Student: The target, a DUF1844 domain-containing protein from Desulfurella, mixes many acidic side chains with nonpolar ones. How does a nanobody cover such a surface without burying charges that would rather stay in water?

The target sequence is: MTFEEFILSVAGGAYVQLGIVEDPFDNTKKIDLDMAKASIELLEMLKEKTKNNLTKDEQDLIDSIIYDLNEKYNEKQNKQVRQ

The starting nanobody is: EVQLVESGGGLVQPGGSLRLSCAASGRTSSIASMAWFRQAPGQEREFVAGIRLFDDSTLYADSVRGRFTNSRDNSKNTLYLQMNSLRAEDTAVYYCAAGRTLDIEDLRKPEKFTYWGQGTLVTVSS

In silico complex, binder last:
């Protein structure tokens, strides 16, 4: 398993938890913001622990994934606040 | 780094067919999505078709739905665009793009793609 494959696997889980990708076990879209945030925080921790130790492609991948997941998280959080 | 090379463009009559290929090479494990965009002279780049690589979910622009089909050969990291029932308004430079998004609706957004090919010209003319 490469670093990129691992990052995309964690990201895939976060997208499921954000309701963007269907849960592979029941084919439903459900939102679990607490779990999604935990997955994003995991990626942020990996980015910090690997600081100055990644190739350009690896750095670009984890940066773009974290950016997109945070953007999607904020969109989903804003929708839940509107009751 | 990922390199994308398009091929298969050319001149074709209205109603004809053409198949475009986009070969990806390099660190292809870093991409999660691929798409075709097109740009006619004086126009903005327009989304044509896209695919999310982990499940092959596809999205098509309304203007090409039913006429164009994405497919790919995972063993060769190659994306294909089969274009049928071609019309004059399909004339454009077609670009292959690759990115990291897993949100199918983001396939429409050129800013979500990190890697771009040089383009291949498709001309549909009598």
């Amino acid at each position: 398993m490469t670093f990129e494959e691992f990052i995309l696997s964690v990201a895939g889980g976060a997208y499921v938890q954000l309701g963007i990708v269907e849960d592979p076990f029941d084919n439903t879209k459900k939102i679990d913001l607490d779990m999604a945030k935990a997955s994003i925080e995991l990626l942020e921790m990996l980015k910090e622990k690997t600081k100055n130790n990644l190739t350009k492609d690896e750095q670009d991948l984890i940066d773009s994934i974290i950016y997109d997941l945070n953007e999607k998280y904020n969109e989903k959080q804003n929708k839940q606040v509107r009751q | 780094e990922v390199q994308l090379v398009e091929s298969g463009g050319g001149l074709v009559q209205p109603g004809g067919s053409l198949r475009l290929s986009c070969a990806a090479s390099g660190r292809t494990s870093s991409i999660a999505s691929m798409a075709w965009f097109r740009q006619a002279p004086g126009q903005e780049r327009e989304f044509v078709a896209g695919i999310r690589l982990f499940d092959d979910s596809t999205l098509y622009a309304d203007s090409v739905r039913g006429r164009f089909t994405n497919s790919r050969d995972n063993s060769k990291n190659t994306l294909y665009l089969q274009m049928n029932s071609l019309r004059a308004e399909d004339t454009a430079v077609y670009y292959c793009a690759a990115g990291r998004t897993l949100d199918i609706e983001d396939l429409r957004k050129p800013e979500k793609f990190t890697y771009w090919g040089q383009g291949t010209l498709v001309t549909v003319s009598s």

Tutor: We can judge each design against the parent sequence, meaning the best one so far. All structures and outcomes here are computed, so experiments might show something different. Numbering runs sequentially along each chain, with no antibody scheme. The starting nanobody has no reliable predicted placement on the target, so its residues have no known partners.

Student: Is it true that R52N/D103E/Y115F, in the binder's CDR2 and CDR3, would leave binding unaffected?

Tutor: No, predicted binding drops. The design removes a positive charge, lengthens an acid and deletes a hydroxyl, but with no settled pose I cannot tell which matters.

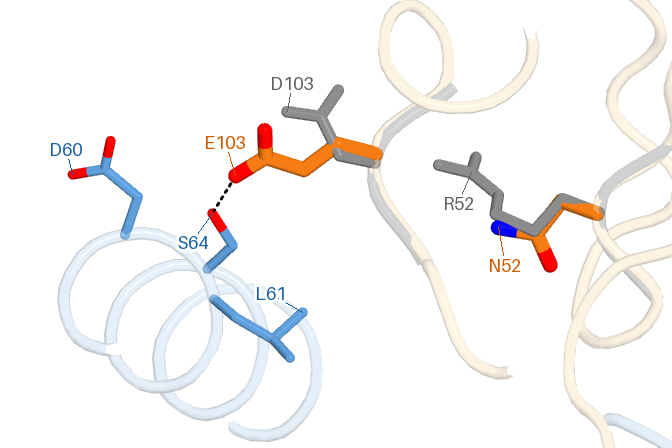
D103E and R52N near target D60, L61 and S64, with the old binder laid onto the new pose; close-ups show old side chains in gray, new ones in orange and target residues in blue. Only one of the repeated predictions is pictured each time, with dashes for its possible hydrogen bonds; a bond that most other predictions lack is treated as absent in the text.

Student: If the binder carried R100E, reversing a charge in CDR3, would binding get stronger?

Tutor: No, it is predicted to weaken. The placement stays uncertain, though another carboxylate may be unwelcome on so acidic a target.

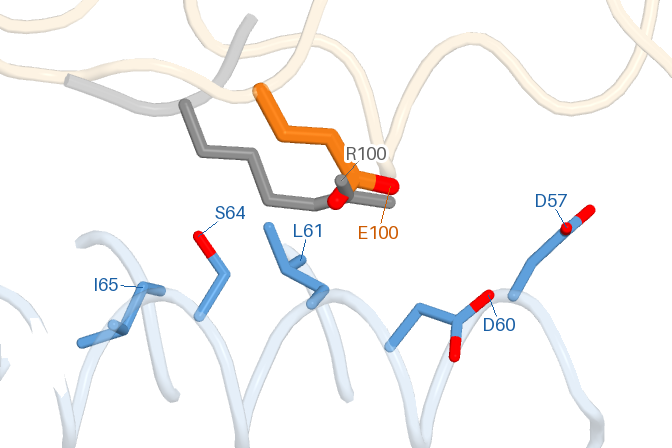
R100E with target D57, D60, L61, S64 and I65.

Student: Estimate whether R52V/F54M/D106M, across CDR2 and CDR3, improves, impairs or maintains binding.

Tutor: It likely impairs it. Trading two charges and a ring for flexible or branched nonpolar groups yields no dependable pose.

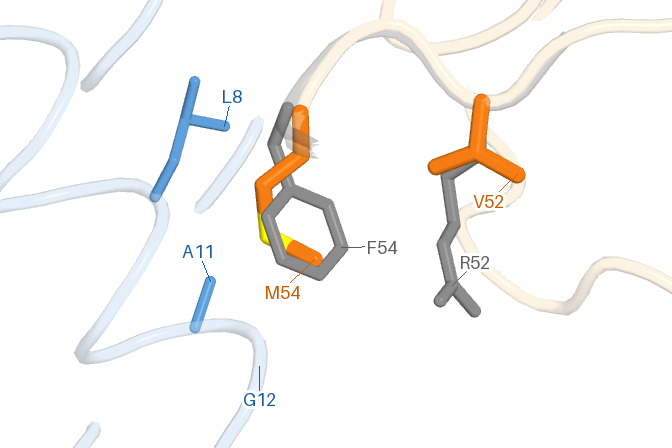
F54M and R52V near target L8, A11 and G12, with the old binder laid onto the new pose.

Student: Would R27K, in CDR1, leave binding unaffected?

Tutor: No, modelled binding falls. Lysine keeps the charge with fewer hydrogen-bond donors, but there are no trustworthy contacts to explain the loss.

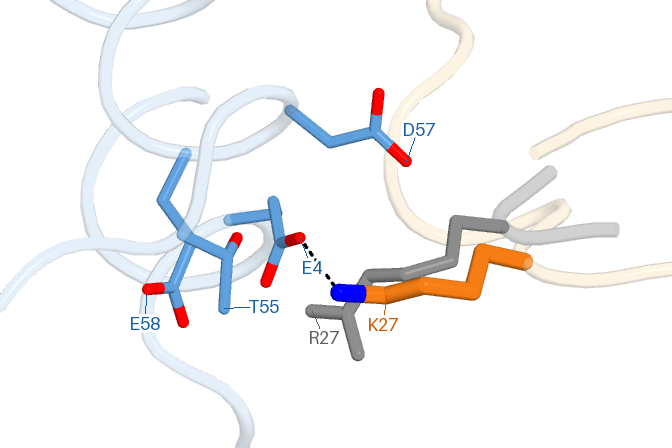
R27K with target E4, T55, D57 and E58.

Student: Would R52Q alone strengthen binding?

Tutor: No, it is expected to weaken, and the pose remains unresolved. Since this substitution stands alone, arginine's charge or reach may be useful here.

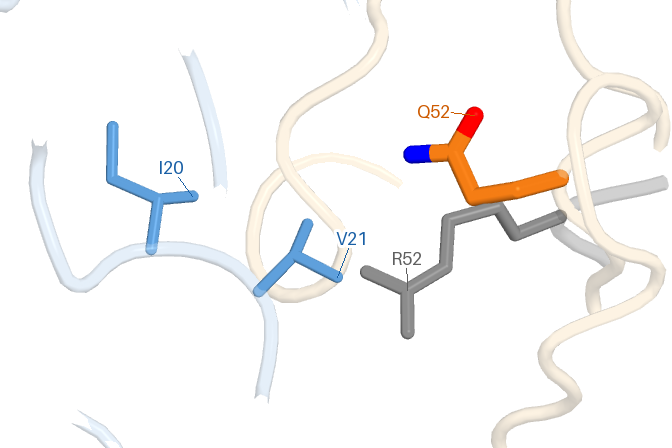
R52Q with target I20 and V21.

Student: What is your estimate for D106W, in CDR3?

Tutor: It likely impairs binding. A large ring replaces a small acid, and the binder still finds no convincing position.

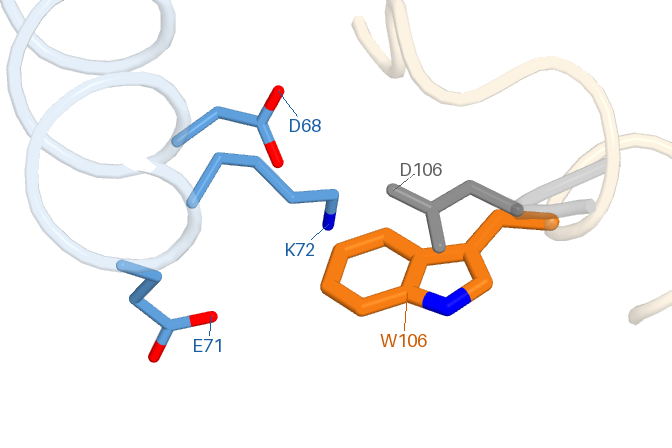
D106W with target D68, E71 and K72.

Student: Is it true that S29E/S30E/D106N, in CDR1 and CDR3, would make no difference?

Tutor: No, computed binding declines, again without a clear pose. The added acids in CDR1 might repel the target, but their effect cannot be separated from D106N.

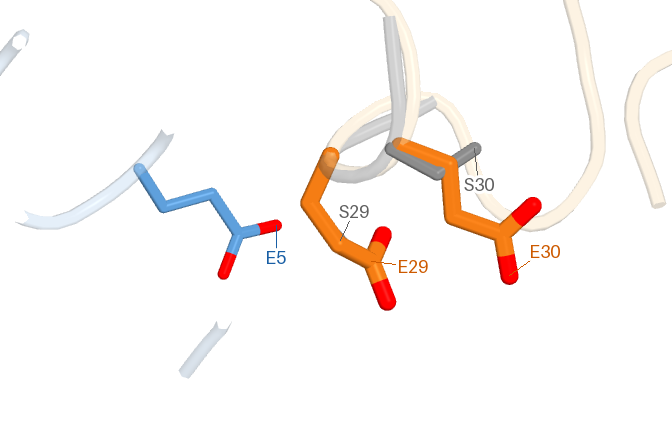
S29E and S30E near target E5, with the old binder laid onto the new pose.

Student: With S29D/F54T, in CDR1 and CDR2, would binding get stronger?

Tutor: No, the prediction is weaker binding, with placement still in doubt. Either the extra acid or the missing ring could be responsible.

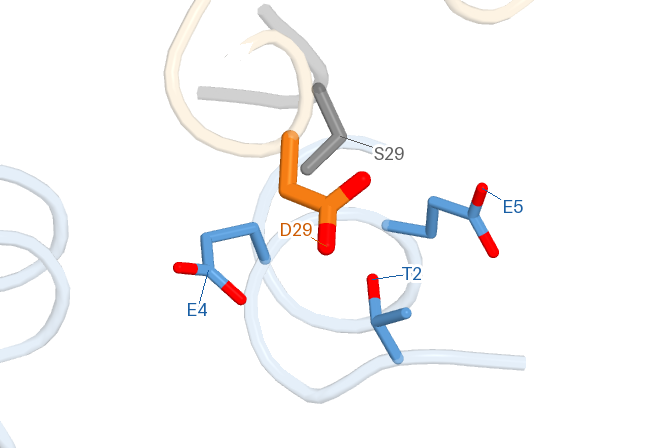
S29D with target T2, E4 and E5.

Student: Estimate the effect of R27N/R100F, which replaces arginines in CDR1 and CDR3.

Tutor: It likely improves binding, and this design becomes the parent sequence. A well-defined pose appears. The binder's N27 hydrogen-bonds to target E4 and D57, while its F100 rests against target D60, L61 and S64. A neutral amide can donate hydrogen bonds to acids, and a phenyl ring can shield leucine from water. Both plausibly help, though neither is tested alone.

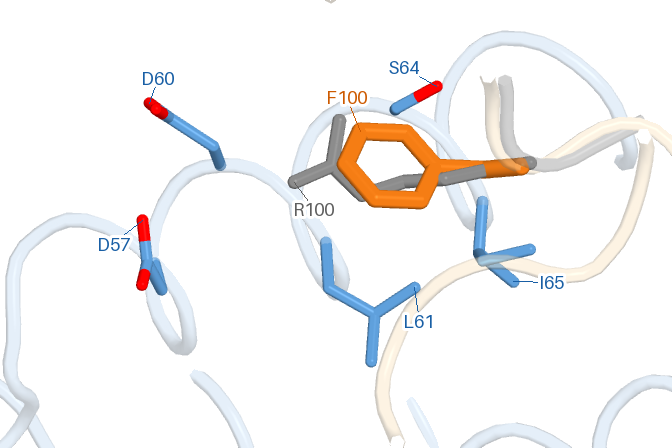
R100F with target D57, D60, L61, S64 and I65.

Student: In that pose, L102 in CDR3 lies against target Y15. Would L102K leave binding unaffected?

Tutor: No, predicted binding drops sharply and the defined pose is lost. This position probably faces a nonpolar patch, where lysine would shed water without finding a compensating charge.

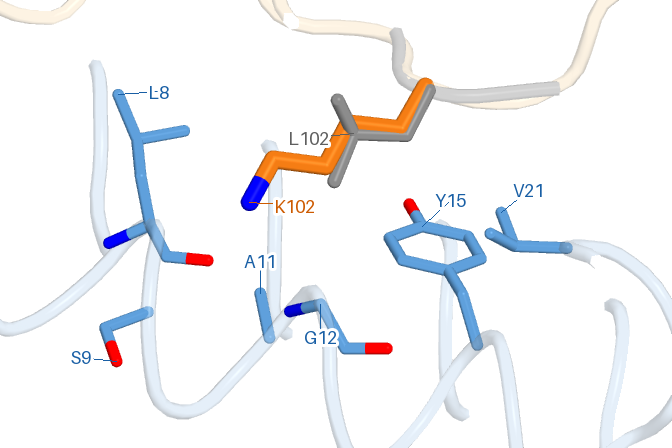
L102K with target L8, G12, Y15 and V21, the variant laid onto the earlier design's pose.

Student: In CDR2, the binder's F54 touches target V21 and its S57 has no steady partner, while L102 still meets target Y15. Would F54I/S57K/L102F strengthen binding?

Tutor: Yes, it is predicted to, and all three carry forward. I54 keeps the V21 contact, K57 forms a salt bridge with target E22, and F102 spreads over target L8, G12, Y15 and V21. The binder's R52 also pairs with E22, although its D55 now sits near that acid and F100 leaves target D60. Broader nonpolar burial and the new charge pairs probably outweigh those costs, but this design cannot divide the credit.

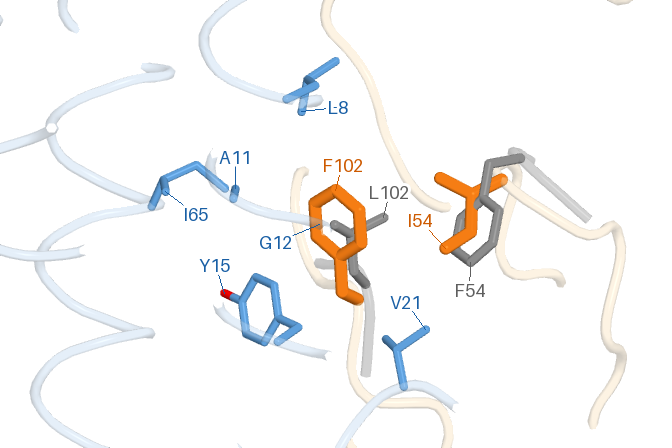
L102F and F54I with target L8, A11, G12, Y15, V21 and I65.

Student: T114 in CDR3 makes no lasting contact with the target. Does T114Q improve, impair or maintain binding?

Tutor: It likely improves it, so Q114 joins the parent sequence. The glutamine only grazes target D60, and the binder's S29 now meets target E5. Such small changes do not really explain the gain.

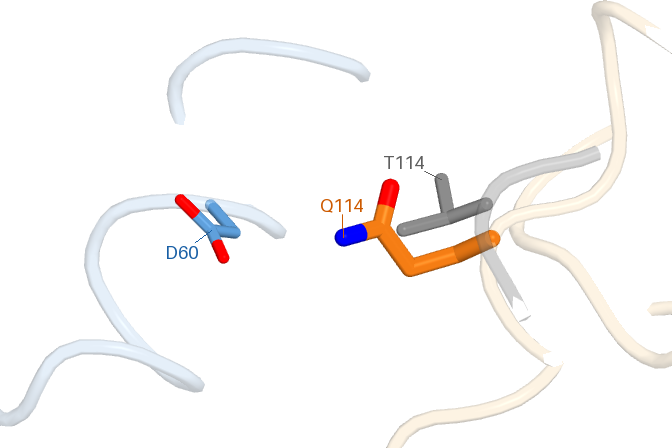
T114Q with target D60.

Student: The binder's F102 now covers target L8, A11, G12, Y15, V21 and I65. Is it true that reverting it with F102L would leave binding unaffected?

Tutor: No, modelled binding falls steeply. Leucine retains only Y15, and the binder's I54 loses target V21 too. This isolates position 102, and suggests that being nonpolar is not enough. Glycine and alanine leave a shallow space on the target helix, which a broad, flat ring seems to fill better.

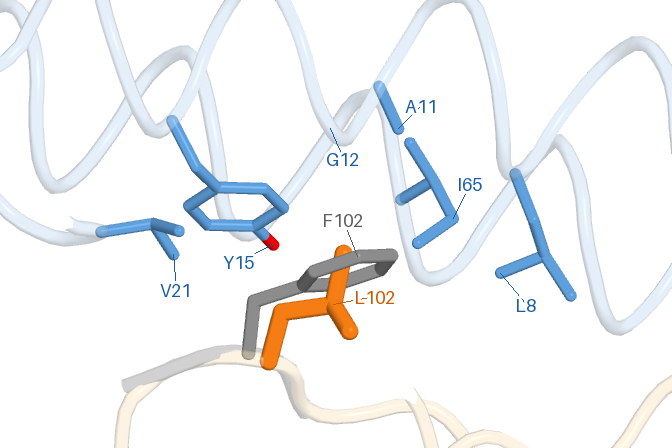
F102L with target L8, A11, G12, Y15, V21 and I65.

Student: Alongside F102 on its patch, the binder's F100 touches target D60, L61 and S64, and its D103 lies against target I20 and forms a salt bridge with K72. Would F100H/F102I/D103T make binding stronger?

Tutor: No, it is expected to be far weaker, with no reliable pose left. One ring becomes more polar, another disappears, and a charge pair is removed. Losing F102 might suffice, given the leucine result, but the three effects are entangled.

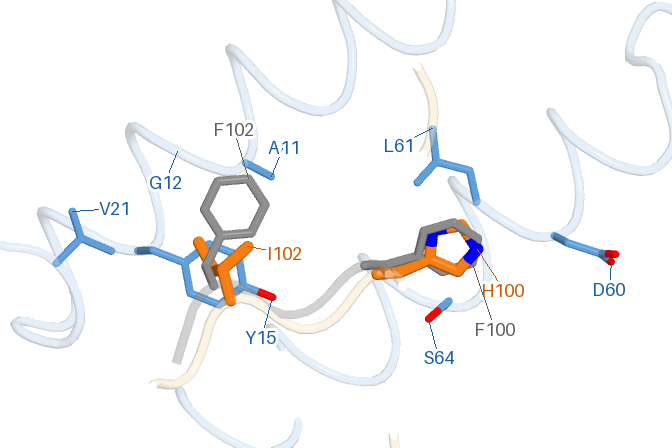
F102I and F100H with target G12, Y15, V21, D60, L61 and S64.

Student: The binder's S29 and S30 sit against target E5 and E4 respectively, and its Y115 just brushes target D57. What is your estimate for S29Y/S30A/Y115I?

Tutor: It likely impairs binding severely, and the placement becomes uncertain. Tyrosine may crowd CDR1 against the target, alanine lacks serine's hydroxyl, and isoleucine could disturb the base of CDR3. None can be singled out.

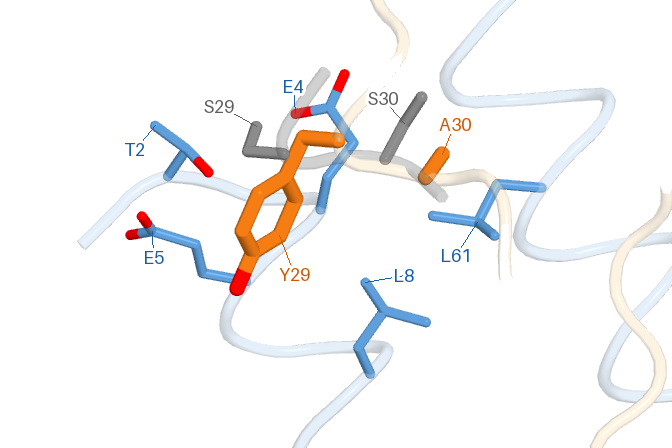
S29Y and S30A with target T2, E4, E5, L8 and L61.

Student: Again S30 meets target E4, and F100 meets target D60, L61 and S64. Would S30P/F100Y leave binding unaffected?

Tutor: No, computed binding drops a long way, although a pose survives. P30 touches target L61 in place of E4, and Y100 keeps L61 and S64. The binder gains hydrogen bonds from N27 to target D57 and from R52 to the backbone of target I20. However, S29 loses target E5, and F102 loses target A11 and G12. Proline's rigidity or tyrosine's hydroxyl may shift the binder enough to loosen that central ring.

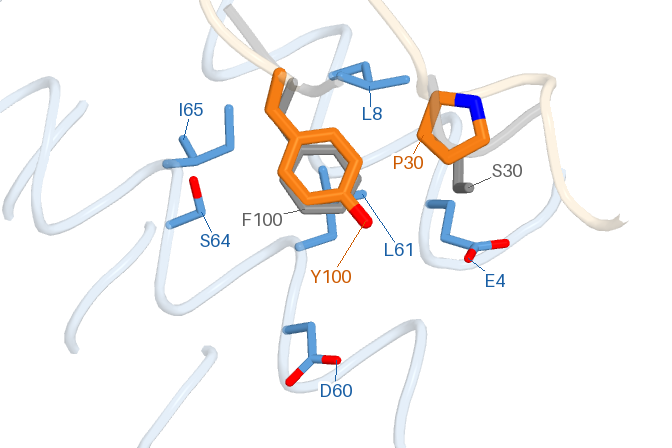
F100Y and S30P with target E4, L8, D60, L61, S64 and I65.

Student: Besides S30 at target E4, the binder has D55 in CDR2 near the like-charged target E22. Its K112 in CDR3 forms salt bridges with target D68 and E71, close to target K72. Would S30W/D55N/K112H strengthen binding?

Tutor: No, the prediction is much weaker binding and no stable placement. Tryptophan may be too bulky, and mostly neutral histidine would replace those salt bridges poorly. Any relief of repulsion from D55N is hidden by the other substitutions.

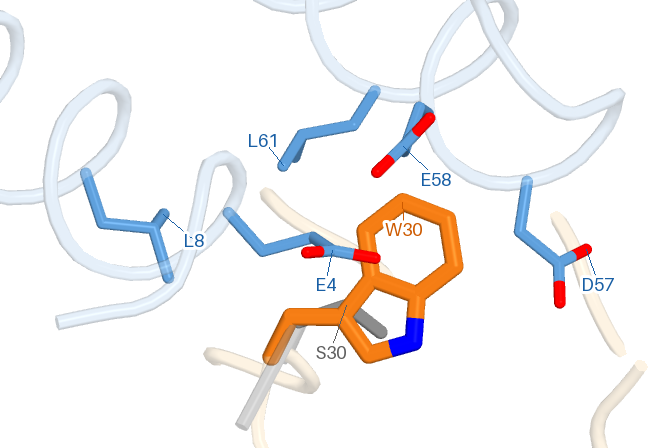
S30W with target E4, L8, D57, E58 and L61.

Student: L53 in CDR2 has no consistent target partner. Estimate whether L53F improves, impairs or maintains binding.

Tutor: It likely improves it, and the substitution is kept. F53 has no steady target contact either, but its neighbours gain some: R52 hydrogen-bonds to the backbone of target I20, and I54 reaches target G12. The ring may help by shaping CDR2, though that is an inference.

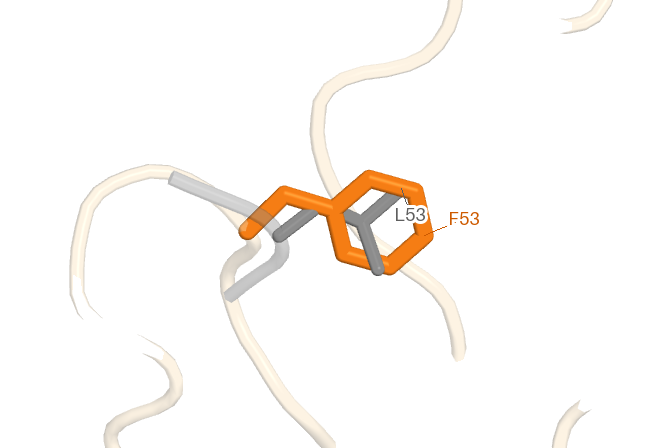
L53F, with no target residue close enough to be drawn.

Student: Which design comes out best overall?

Tutor: The one carrying R27N/L53F/F54I/S57K/R100F/L102F/T114Q. It has a confidently modelled interface and is predicted to bind far better than the starting nanobody.

Its sequence is: EVQLVESGGGLVQPGGSLRLSCAASGNTSSIASMAWFRQAPGQEREFVAGIRFIDDKTLYADSVRGRFTNSRDNSKNTLYLQMNSLRAEDTAVYYCAAGFTFDIEDLRKPEKFQYWGQGTLVTVSS

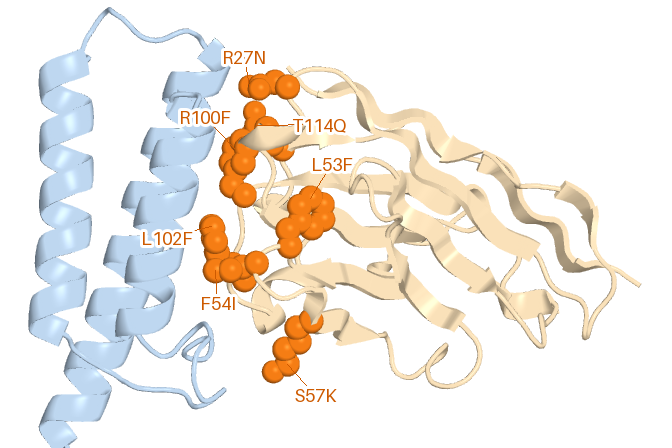
The whole final complex, with the target in pale blue, the binder in pale orange and side chains that differ from the start as orange spheres.

Student: So what does this target want from a binder?

Tutor: The predictions favor a nonpolar centre ringed by matched polar groups. The clearest requirement is phenylalanine at binder position 102, covering target L8, A11, G12, Y15, V21 and I65. Beside it, I54 covers target G12 and V21, and F100 covers target L61 and S64, though neither has its contribution isolated.

At the rim, the favored design sets R52 and K57 against target E22, K112 against target D68 and E71, and D103 and D106 against target K72. CDR1 offers small, neutral, polar side chains, with N27, S29 and S30 meeting target E4 and E5, while the backbone of the binder's E1 hydrogen-bonds to target D57. F53 and Q114 are each favored despite little or no direct contact.

The predictions argue most clearly against lysine or leucine at binder position 102. They also discourage an acid at 100, glutamine at 52 and tryptophan at 106, though those results lack a dependable pose. Bulky residues at 29 or 30, proline at 30 and the loss of the charges at 103 or 112 all call for caution, but that evidence comes only from combined substitutions.